# Changing a minibinder against H/ACA ribonucleoprotein complex subunit 2

The target is H/ACA ribonucleoprotein complex subunit 2 from Hymenolepididae.

Target sequence: MSDDEVEVPSDDYITVLKGMKYSERMSLAGPIAKPLADKSLKKKIAKLIKKARTQKLVACGIKDCIKQVYKKKNEGIVVMAGDVSPIDTITHLHGICYTNGIPYCYVATRFDLGDSFASNINASCVCIRPHESYRDQYDEVVQKIKELEC

Starting binder: DFARFFQFIARNLAEYSLEEQIRFFERQVDFFEREIRRNGDDEEYLIFRRGFQAILNVVRARAAQ

Here is the predicted structure of the unmutated complex.
């Protein structure tokens, strides 16, 4: 599905999410939002996204993430929001990552993902490319994702 | 492995009503049909379309009972 088919969350919904602990927001993730990052991994992902954005190495949104995955199938980390509605809009990206062996996980909500951008972009997913300036942090996230699958 | 992915999706949606499952799988088939028309016959997209269509056929058959 394209990004323009994803329902945009209301300001009231975002206000409610801000008042929740991450552990509470995890309960809002849908049934296919697996593996789901815990608080520790979510924080590591947020830091990684900030660094990758500085290098302009973050694809945002379903269409751009799919393009990036197929552009270089041996590179990238995909992070999806677990509260995307309707959930079927993100399922194909999930499947593409799974079948191509791309490291991927979910964070609880679009608020958790959007907060990482330090901007008001309504992104349901990102694809993070590696760079030498943050390679250790990138590799750590890949390893943590693999541990979630075990 | 595509089969394990399809099993994962089917298993995690099993608690939805049959009507909701049909709607979900129809949307998946429709997405991949559109992408194939837009971008040409991609081998992986054809596999995704076929797999989601197979699940859709099973769920429709159950709903008709």
């Amino acid at each position: 599905m394209s990004d323009d088919e994803v329902e945009v969350p209301s300001d009231d919904y975002i206000t409610v999410l801000k008042g929740m602990k991450y552990s509470e927001r995890m309960s809002l993730a849908g049934p296919i939002a697996k593996p789901l990052a815990d608080k520790s991994l979510k924080k590591k992902i947020a830091k990684l996204i900030k660094k990758a954005r500085t290098q302009k190495l973050v694809a945002c949104g379903i269409k751009d993430c799919i393009k990036q995955v197929y552009k270089k199938k041996n590179e990238g980390i995909v992070v999806m929001a677990g509260d995307v509605s309707p959930i079927d809009t993100i399922t194909h990206l999930h499947g593409i990552c799974y079948t191509n062996g791309i490291p991927y996980c979910y964070v609880a909500t679009r608020f958790d993902l959007g907060d990482s951008f330090a901007s008001n972009i309504n992104a349901s997913c990102v694809c993070i490319r590696p760079h030498e300036s943050y390679r250790d942090q990138y590799d750590e996230v890949v390893q943590k994702i693999k541990e979630l699958e075990c | 492995d595509f089969a394990r992915f399809f099993q994962f999706i089917a298993r995690n949606l099993a608690e939805y009503s049959l009507e909701e499952q049909i709607r979900f799988f129809e949307r998946q088939v429709d997405f991949f049909e559109r992408e194939i028309r837009r971008n040409g016959d991609d081998e992986e997209y054809l596999i995704f379309r076929r797999g989601f269509q197979a699940i859709l056929n099973v769920v429709r058959a159950r709903a008709a009972q």

All structures and binding outcomes here are computed predictions, not measurements.

## Hydrophobic contacts of the binder's helices

Round 1. Binder F24, in helix 2, rests against target I87, D88 and T91. Would changing F to R at position 24 loosen the modelled grip?

Prediction: Yes, the grip loosens. R24 forms a salt bridge with target D88 but gives up the ring's packing, and binder Q28 stops packing against target T91. The charge pair apparently cannot replace the hydrophobic contact. The starting design remains the parent.

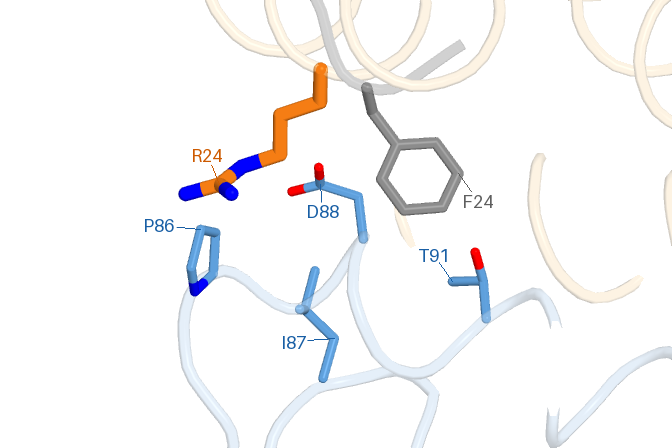
F to R at position 24 beside target I87, D88 and T91, with the old side chain gray, the new one orange and target residues blue. In every panel, a dashed line is a polar contact in that particular model; only those that persist from model to model count as bonds in the text.

Round 2. Binder I9, in helix 1, touches target I32. What is the expected binding consequence of I to T at position 9?

Prediction: Negligible. T9 leaves target I32 and just grazes T91, so a smaller branched residue seems adequate. The parent stays.

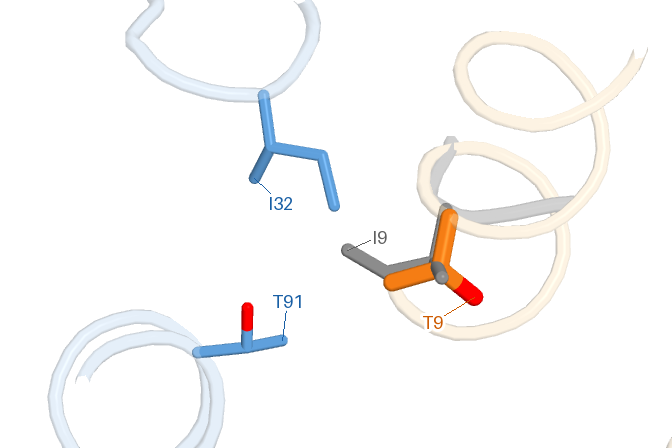
I to T at position 9, with target I32 and T91.

Round 3. Binder F5, in helix 1, lies across target H94, G95 and Y98. Is M in place of F at position 5 a predicted gain in affinity?

Prediction: No, affinity falls sharply, and no reliable bound arrangement emerges. Glycine has no side chain, so target G95 offers a flat patch that probably suits a ring better than flexible methionine.

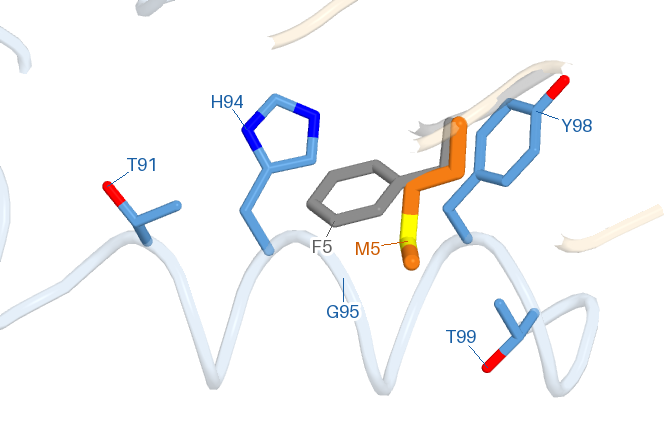
F to M at position 5, laid onto the parent's pose, with target H94, G95 and Y98.

Round 4. Binder F48, in helix 3, covers target G95, I96 and T99. With F to Q at position 48, does the modelled binder hold on as well as before?

Prediction: No, it holds far less well and cannot be placed with confidence. A polar amide is probably a poor cover for this largely nonpolar patch.

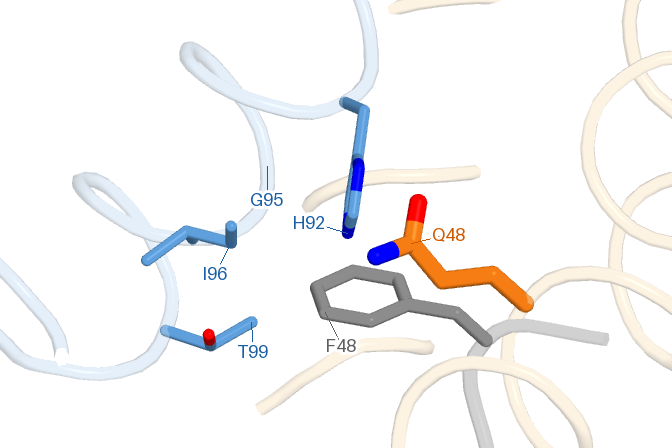
F to Q at position 48, with target G95, I96 and T99.

Round 5. Binder F31, in helix 2, contacts target M1 and H92. Would F to I at position 31 cost the binder any predicted grip?

Prediction: No, the grip stays about the same. I31 keeps target H92 and loses M1, suggesting that the ring is dispensable. The parent is kept.

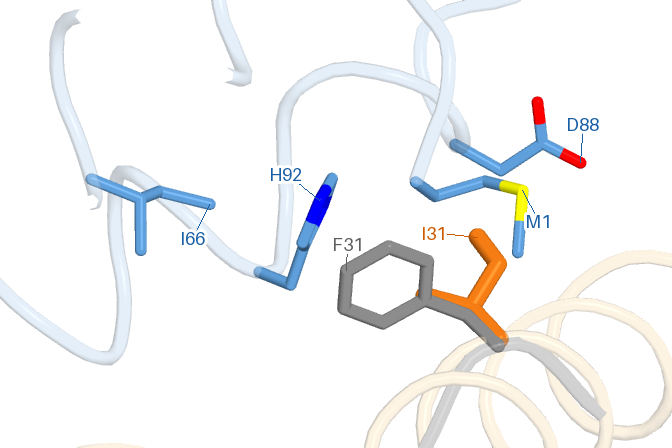
F to I at position 31, with target M1 and H92.

Round 6. Binder F5 sits over target H94, G95 and Y98. What short phrase describes the expected binding effect of F to I at position 5?

Prediction: Steep decline. The complex has no dependable pose. Isoleucine is hydrophobic, but its branched shape probably cannot lie flat against the target helix.

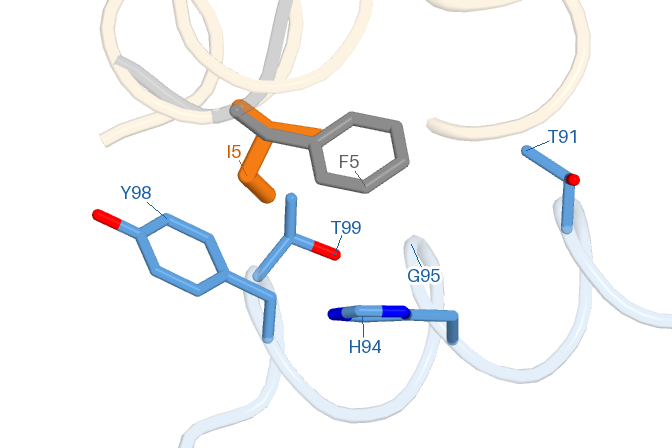
F to I at position 5, laid onto the parent's pose, with target H94, G95 and Y98.

## Helices 2 and 3

Round 7. Binder Q28, in helix 2, hydrogen-bonds to the backbone of target D88 and leans on T91. Does Q to E at position 28 raise predicted affinity?

Prediction: Yes, affinity improves. E28 hydrogen-bonds to target H92 and lies against D88 and T91, while binder Y16 gains contact with target I87. These gains apparently outweigh the like charge of nearby target D88. This variant becomes the parent.

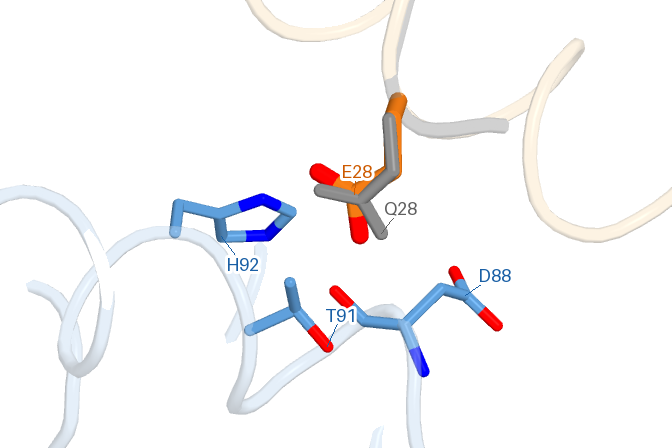
Q to E at position 28, with target D88, T91 and H92.

Round 8. Binder F24 started out against target I87, D88 and T91. After F to W at position 24, is the modelled hold as good as the parent's?

Prediction: No, it is weaker. W24 contacts target P31, I32 and I87, and binder E28 gains a hydrogen bond to target T91, but binder Y16 loses target I87. The larger ring may crowd out its neighbor.

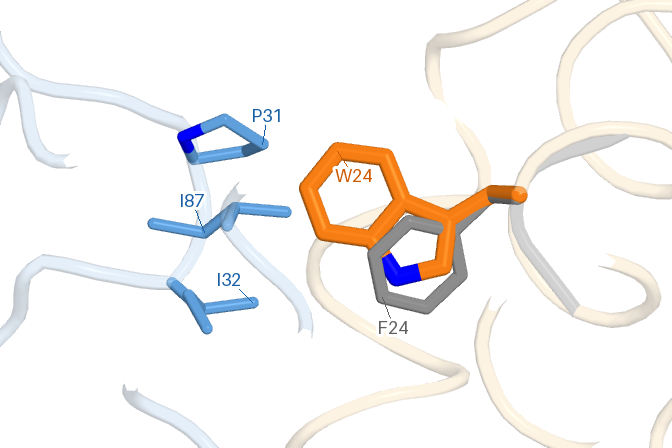
F to W at position 24, the old binder laid onto the new pose, with target P31, I32 and I87.

Round 9. Binder D30, in helix 2, has no consistent contact with the target. Would D to R at position 30 weaken the computed grip?

Prediction: Yes, greatly, leaving no trustworthy pose. The contacts do not explain this. Reversing the charge might disturb the binder's own electrostatic balance.

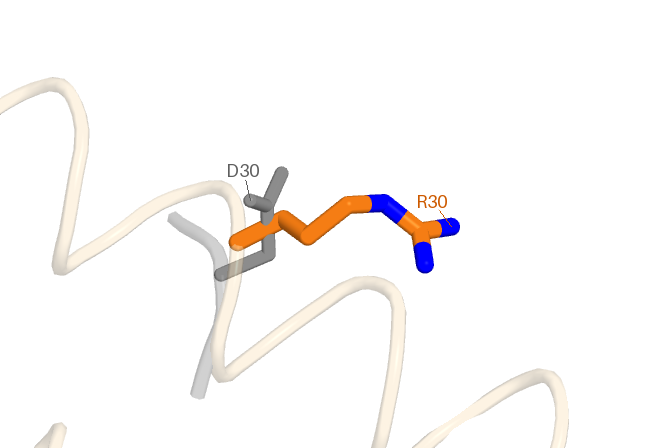
D to R at position 30, with no target residue close enough to draw.

Round 10. Binder Y45, in helix 3, meets target Y70. What is Y to I at position 45 expected to do to binding?

Prediction: Decline. I45 only brushes target H92. Other contacts reshuffle, with binder L13 gaining target P31 and binder Y16 losing target I87. Losing the contact between aromatic rings is a plausible cause.

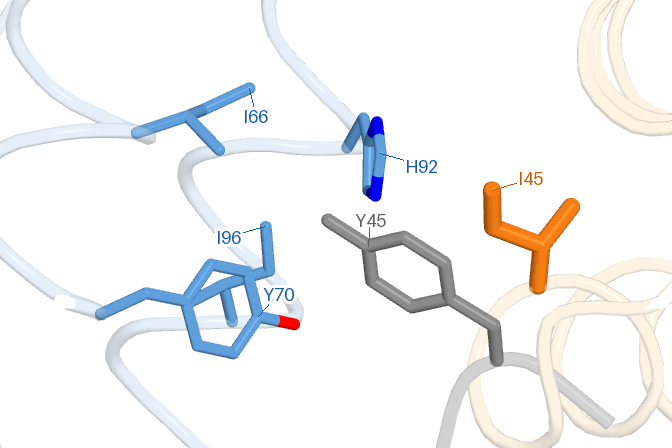
Y to I at position 45, with target Y70 and H92.

## Helix 1 beside target Y98

Round 11. The ring of binder F5 spans target H94, G95 and Y98. Is F to H at position 5 predicted to increase affinity?

Prediction: No, it greatly reduces affinity, and the binder's placement becomes uncertain. Histidine is flat, but probably too small and polar for this patch.

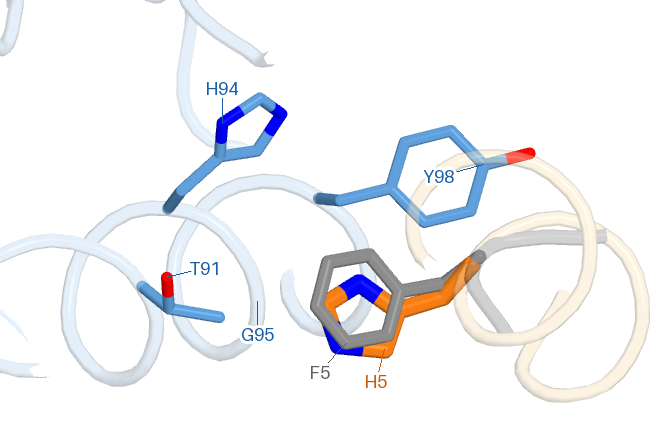
F to H at position 5, laid onto the parent's pose, with target H94, G95 and Y98.

Round 12. Again starting from binder F5 on target H94, G95 and Y98, does F to Y at position 5 preserve the modelled hold?

Prediction: No, it holds less well. Y5 keeps those contacts and hydrogen-bonds to the backbone of target T91 and G95. However, binder I9 loses target I32, and binder E28 trades its packing for a hydrogen bond to target T91. Accommodating the hydroxyl may disturb the surrounding fit.

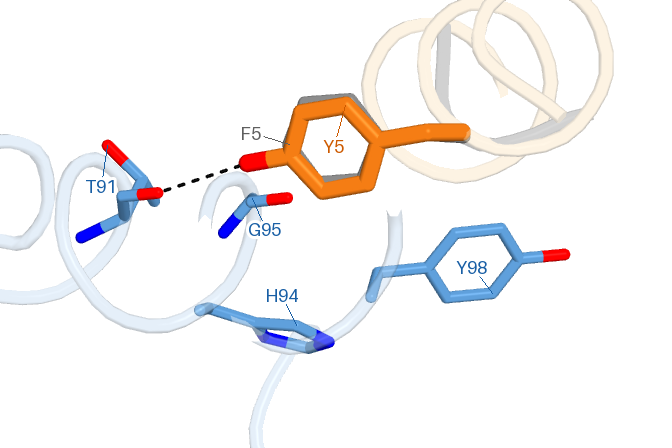
F to Y at position 5, with target T91, H94, G95 and Y98.

Round 13. Binder R4, in helix 1, only skims target Y98. Would the binder lose predicted grip with R to M at position 4?

Prediction: Yes, its grip loosens. M4 sits more fully against target Y98, so the contacts do not account for the loss.

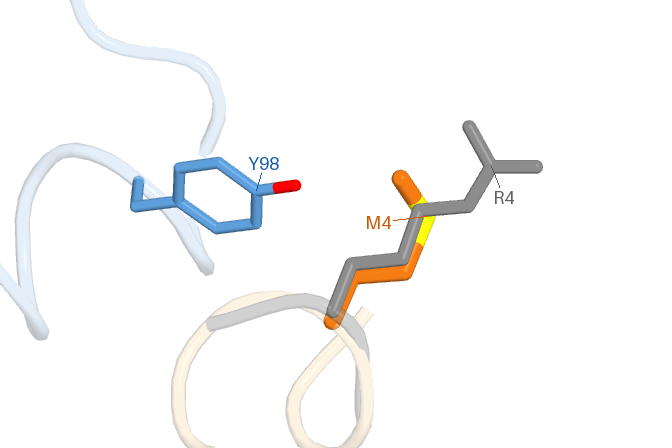
R to M at position 4, with target Y98.

Round 14. Binder F5 still covers target H94, G95 and Y98. Briefly, what is the expected consequence for binding of F to L at position 5?

Prediction: Severe decline, with no convincing bound pose. Only phenylalanine and tyrosine give a defined pose here, suggesting that the site needs a six-membered aromatic ring.

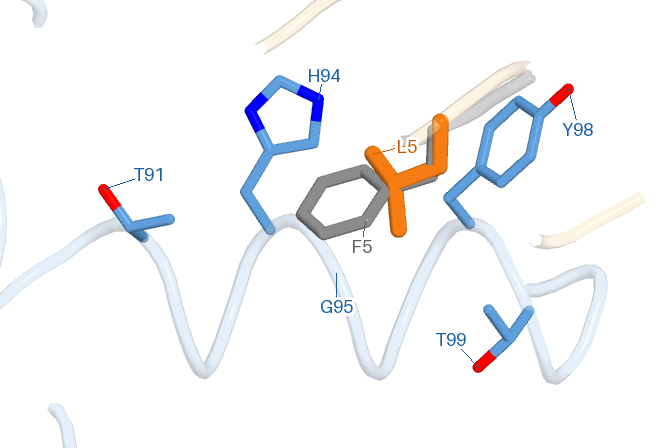
F to L at position 5, laid onto the parent's pose, with target H94, G95 and Y98.

## Around target H92 and along helix 1

Round 15. Binder F32, in helix 2, presses against target H92. Does F to Y at position 32 bring a gain in predicted affinity?

Prediction: Yes, affinity improves. Y32 touches target H92 and I96 only lightly, while binder Y45 gains contact with target I96. The benefit may therefore be indirect. This variant is the new parent.

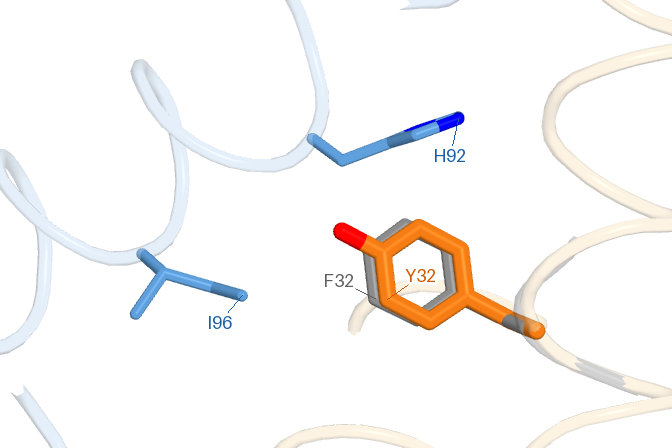
F to Y at position 32, with target H92 and I96.

Round 16. Binder D1, at the chain's start, grazes target Y98. With D to F at position 1, does the modelled binder hold on just as well?

Prediction: No, less well. F1 makes only glancing contact with target Y98 and T99, and binder Y45 loses target I96. The ring probably finds too little surface to bury.

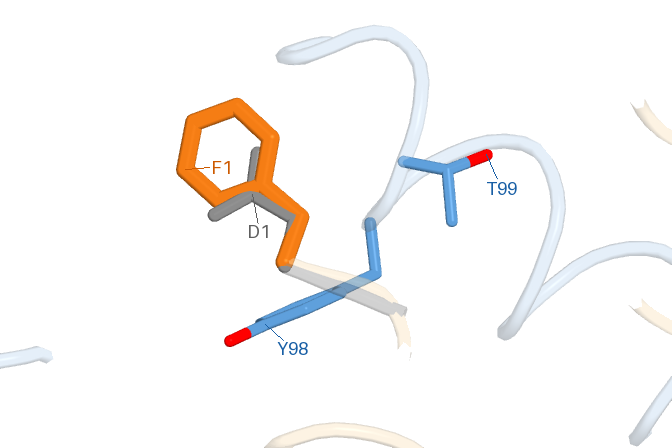
D to F at position 1, with target Y98 and T99.

Round 17. Binder I9 lies against target I32. Would I to G at position 9 slacken the predicted grip?

Prediction: Yes, drastically, and no credible pose remains. Since threonine is tolerated, the likely problem is having no side chain at all, together with glycine's tendency to destabilize helices.

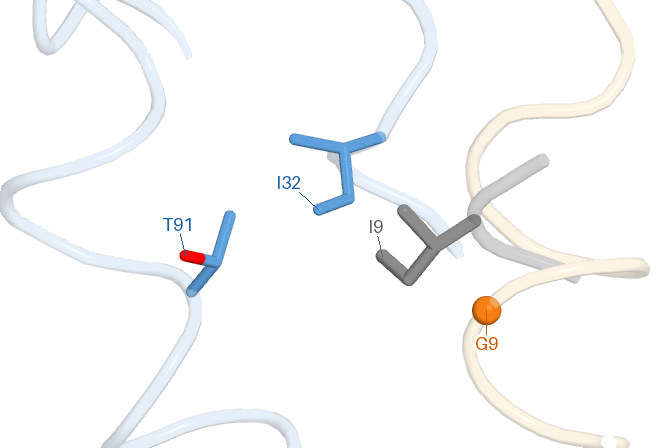
I to G at position 9, with target I32 and T91.

Round 18. Binder F31 rests on target H92. What verdict sums up the expected binding effect of F to A at position 31?

Prediction: Improvement. The pose shifts and A31 meets target I87. Binder F2 gains target G95 and I96, binder F8 moves from target I32 and K34 to Y98, and binder R4 leaves target Y98. Removing more bulk than isoleucine does may let the binder settle differently. This variant becomes the parent.

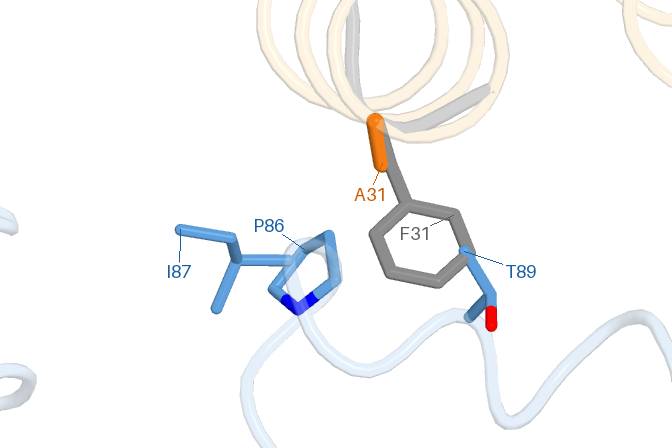
F to A at position 31, the old binder laid onto the new pose, with target P86, I87 and T89.

Round 19. Binder F8, in helix 1, now contacts target Y98. Is F to W at position 8 a predicted affinity gain?

Prediction: No, affinity is about unchanged. W8 keeps target Y98 and adds K34 and H94, while binder N12 hydrogen-bonds to target K34. There seems to be room for a larger ring but little benefit. The parent stays.

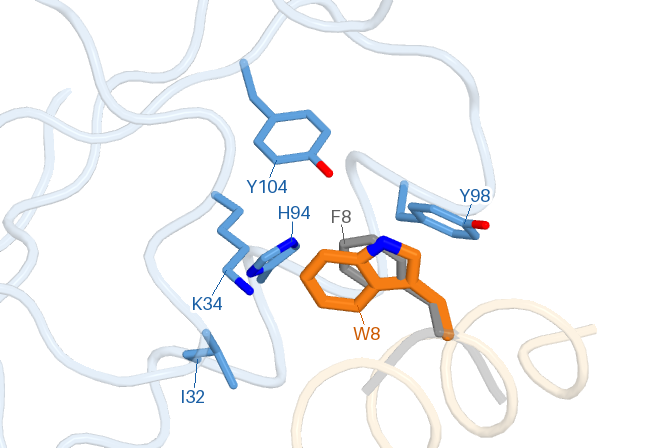
F to W at position 8, with target K34, H94 and Y98.

## The interface as a whole

The best design carries Q to E at position 28, F to A at position 31 and F to Y at position 32. Its modelled interface is confident, and it is predicted to bind far better than the start.

Final binder: DFARFFQFIARNLAEYSLEEQIRFFEREVDAYEREIRRNGDDEEYLIFRRGFQAILNVVRARAAQ

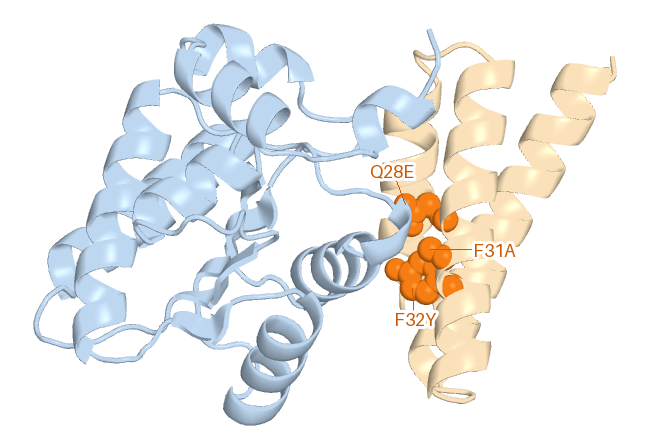
The final complex, with the target pale blue, the binder pale orange and side chains that differ from the start as orange spheres.

The predictions favor aromatic cover for the target helix running from T91 to T99. Binder F5 lies over target H94, G95 and Y98, and binder F48 ends up over target T91, H92 and G95, with binder F2 and F8 alongside. Phenylalanine is the best residue tried at positions 5 and 48, and also at 24, which finishes against target P31 and I32. Position 9 accepts isoleucine or threonine, and position 45 prefers tyrosine to isoleucine.

In helix 2, the predictions favor a small residue at 31, beside target I87, and hydrogen-bonding groups at 28 and 32. In the final pose, binder E28 and Y32 both bond to target T91, and binder Y32 also reaches the backbone of target H92.

They disfavor aliphatic or polar replacements for binder F5, glutamine at 48, glycine at 9, arginine at 30, and added hydrophobic residues at the peripheral positions 1 and 4.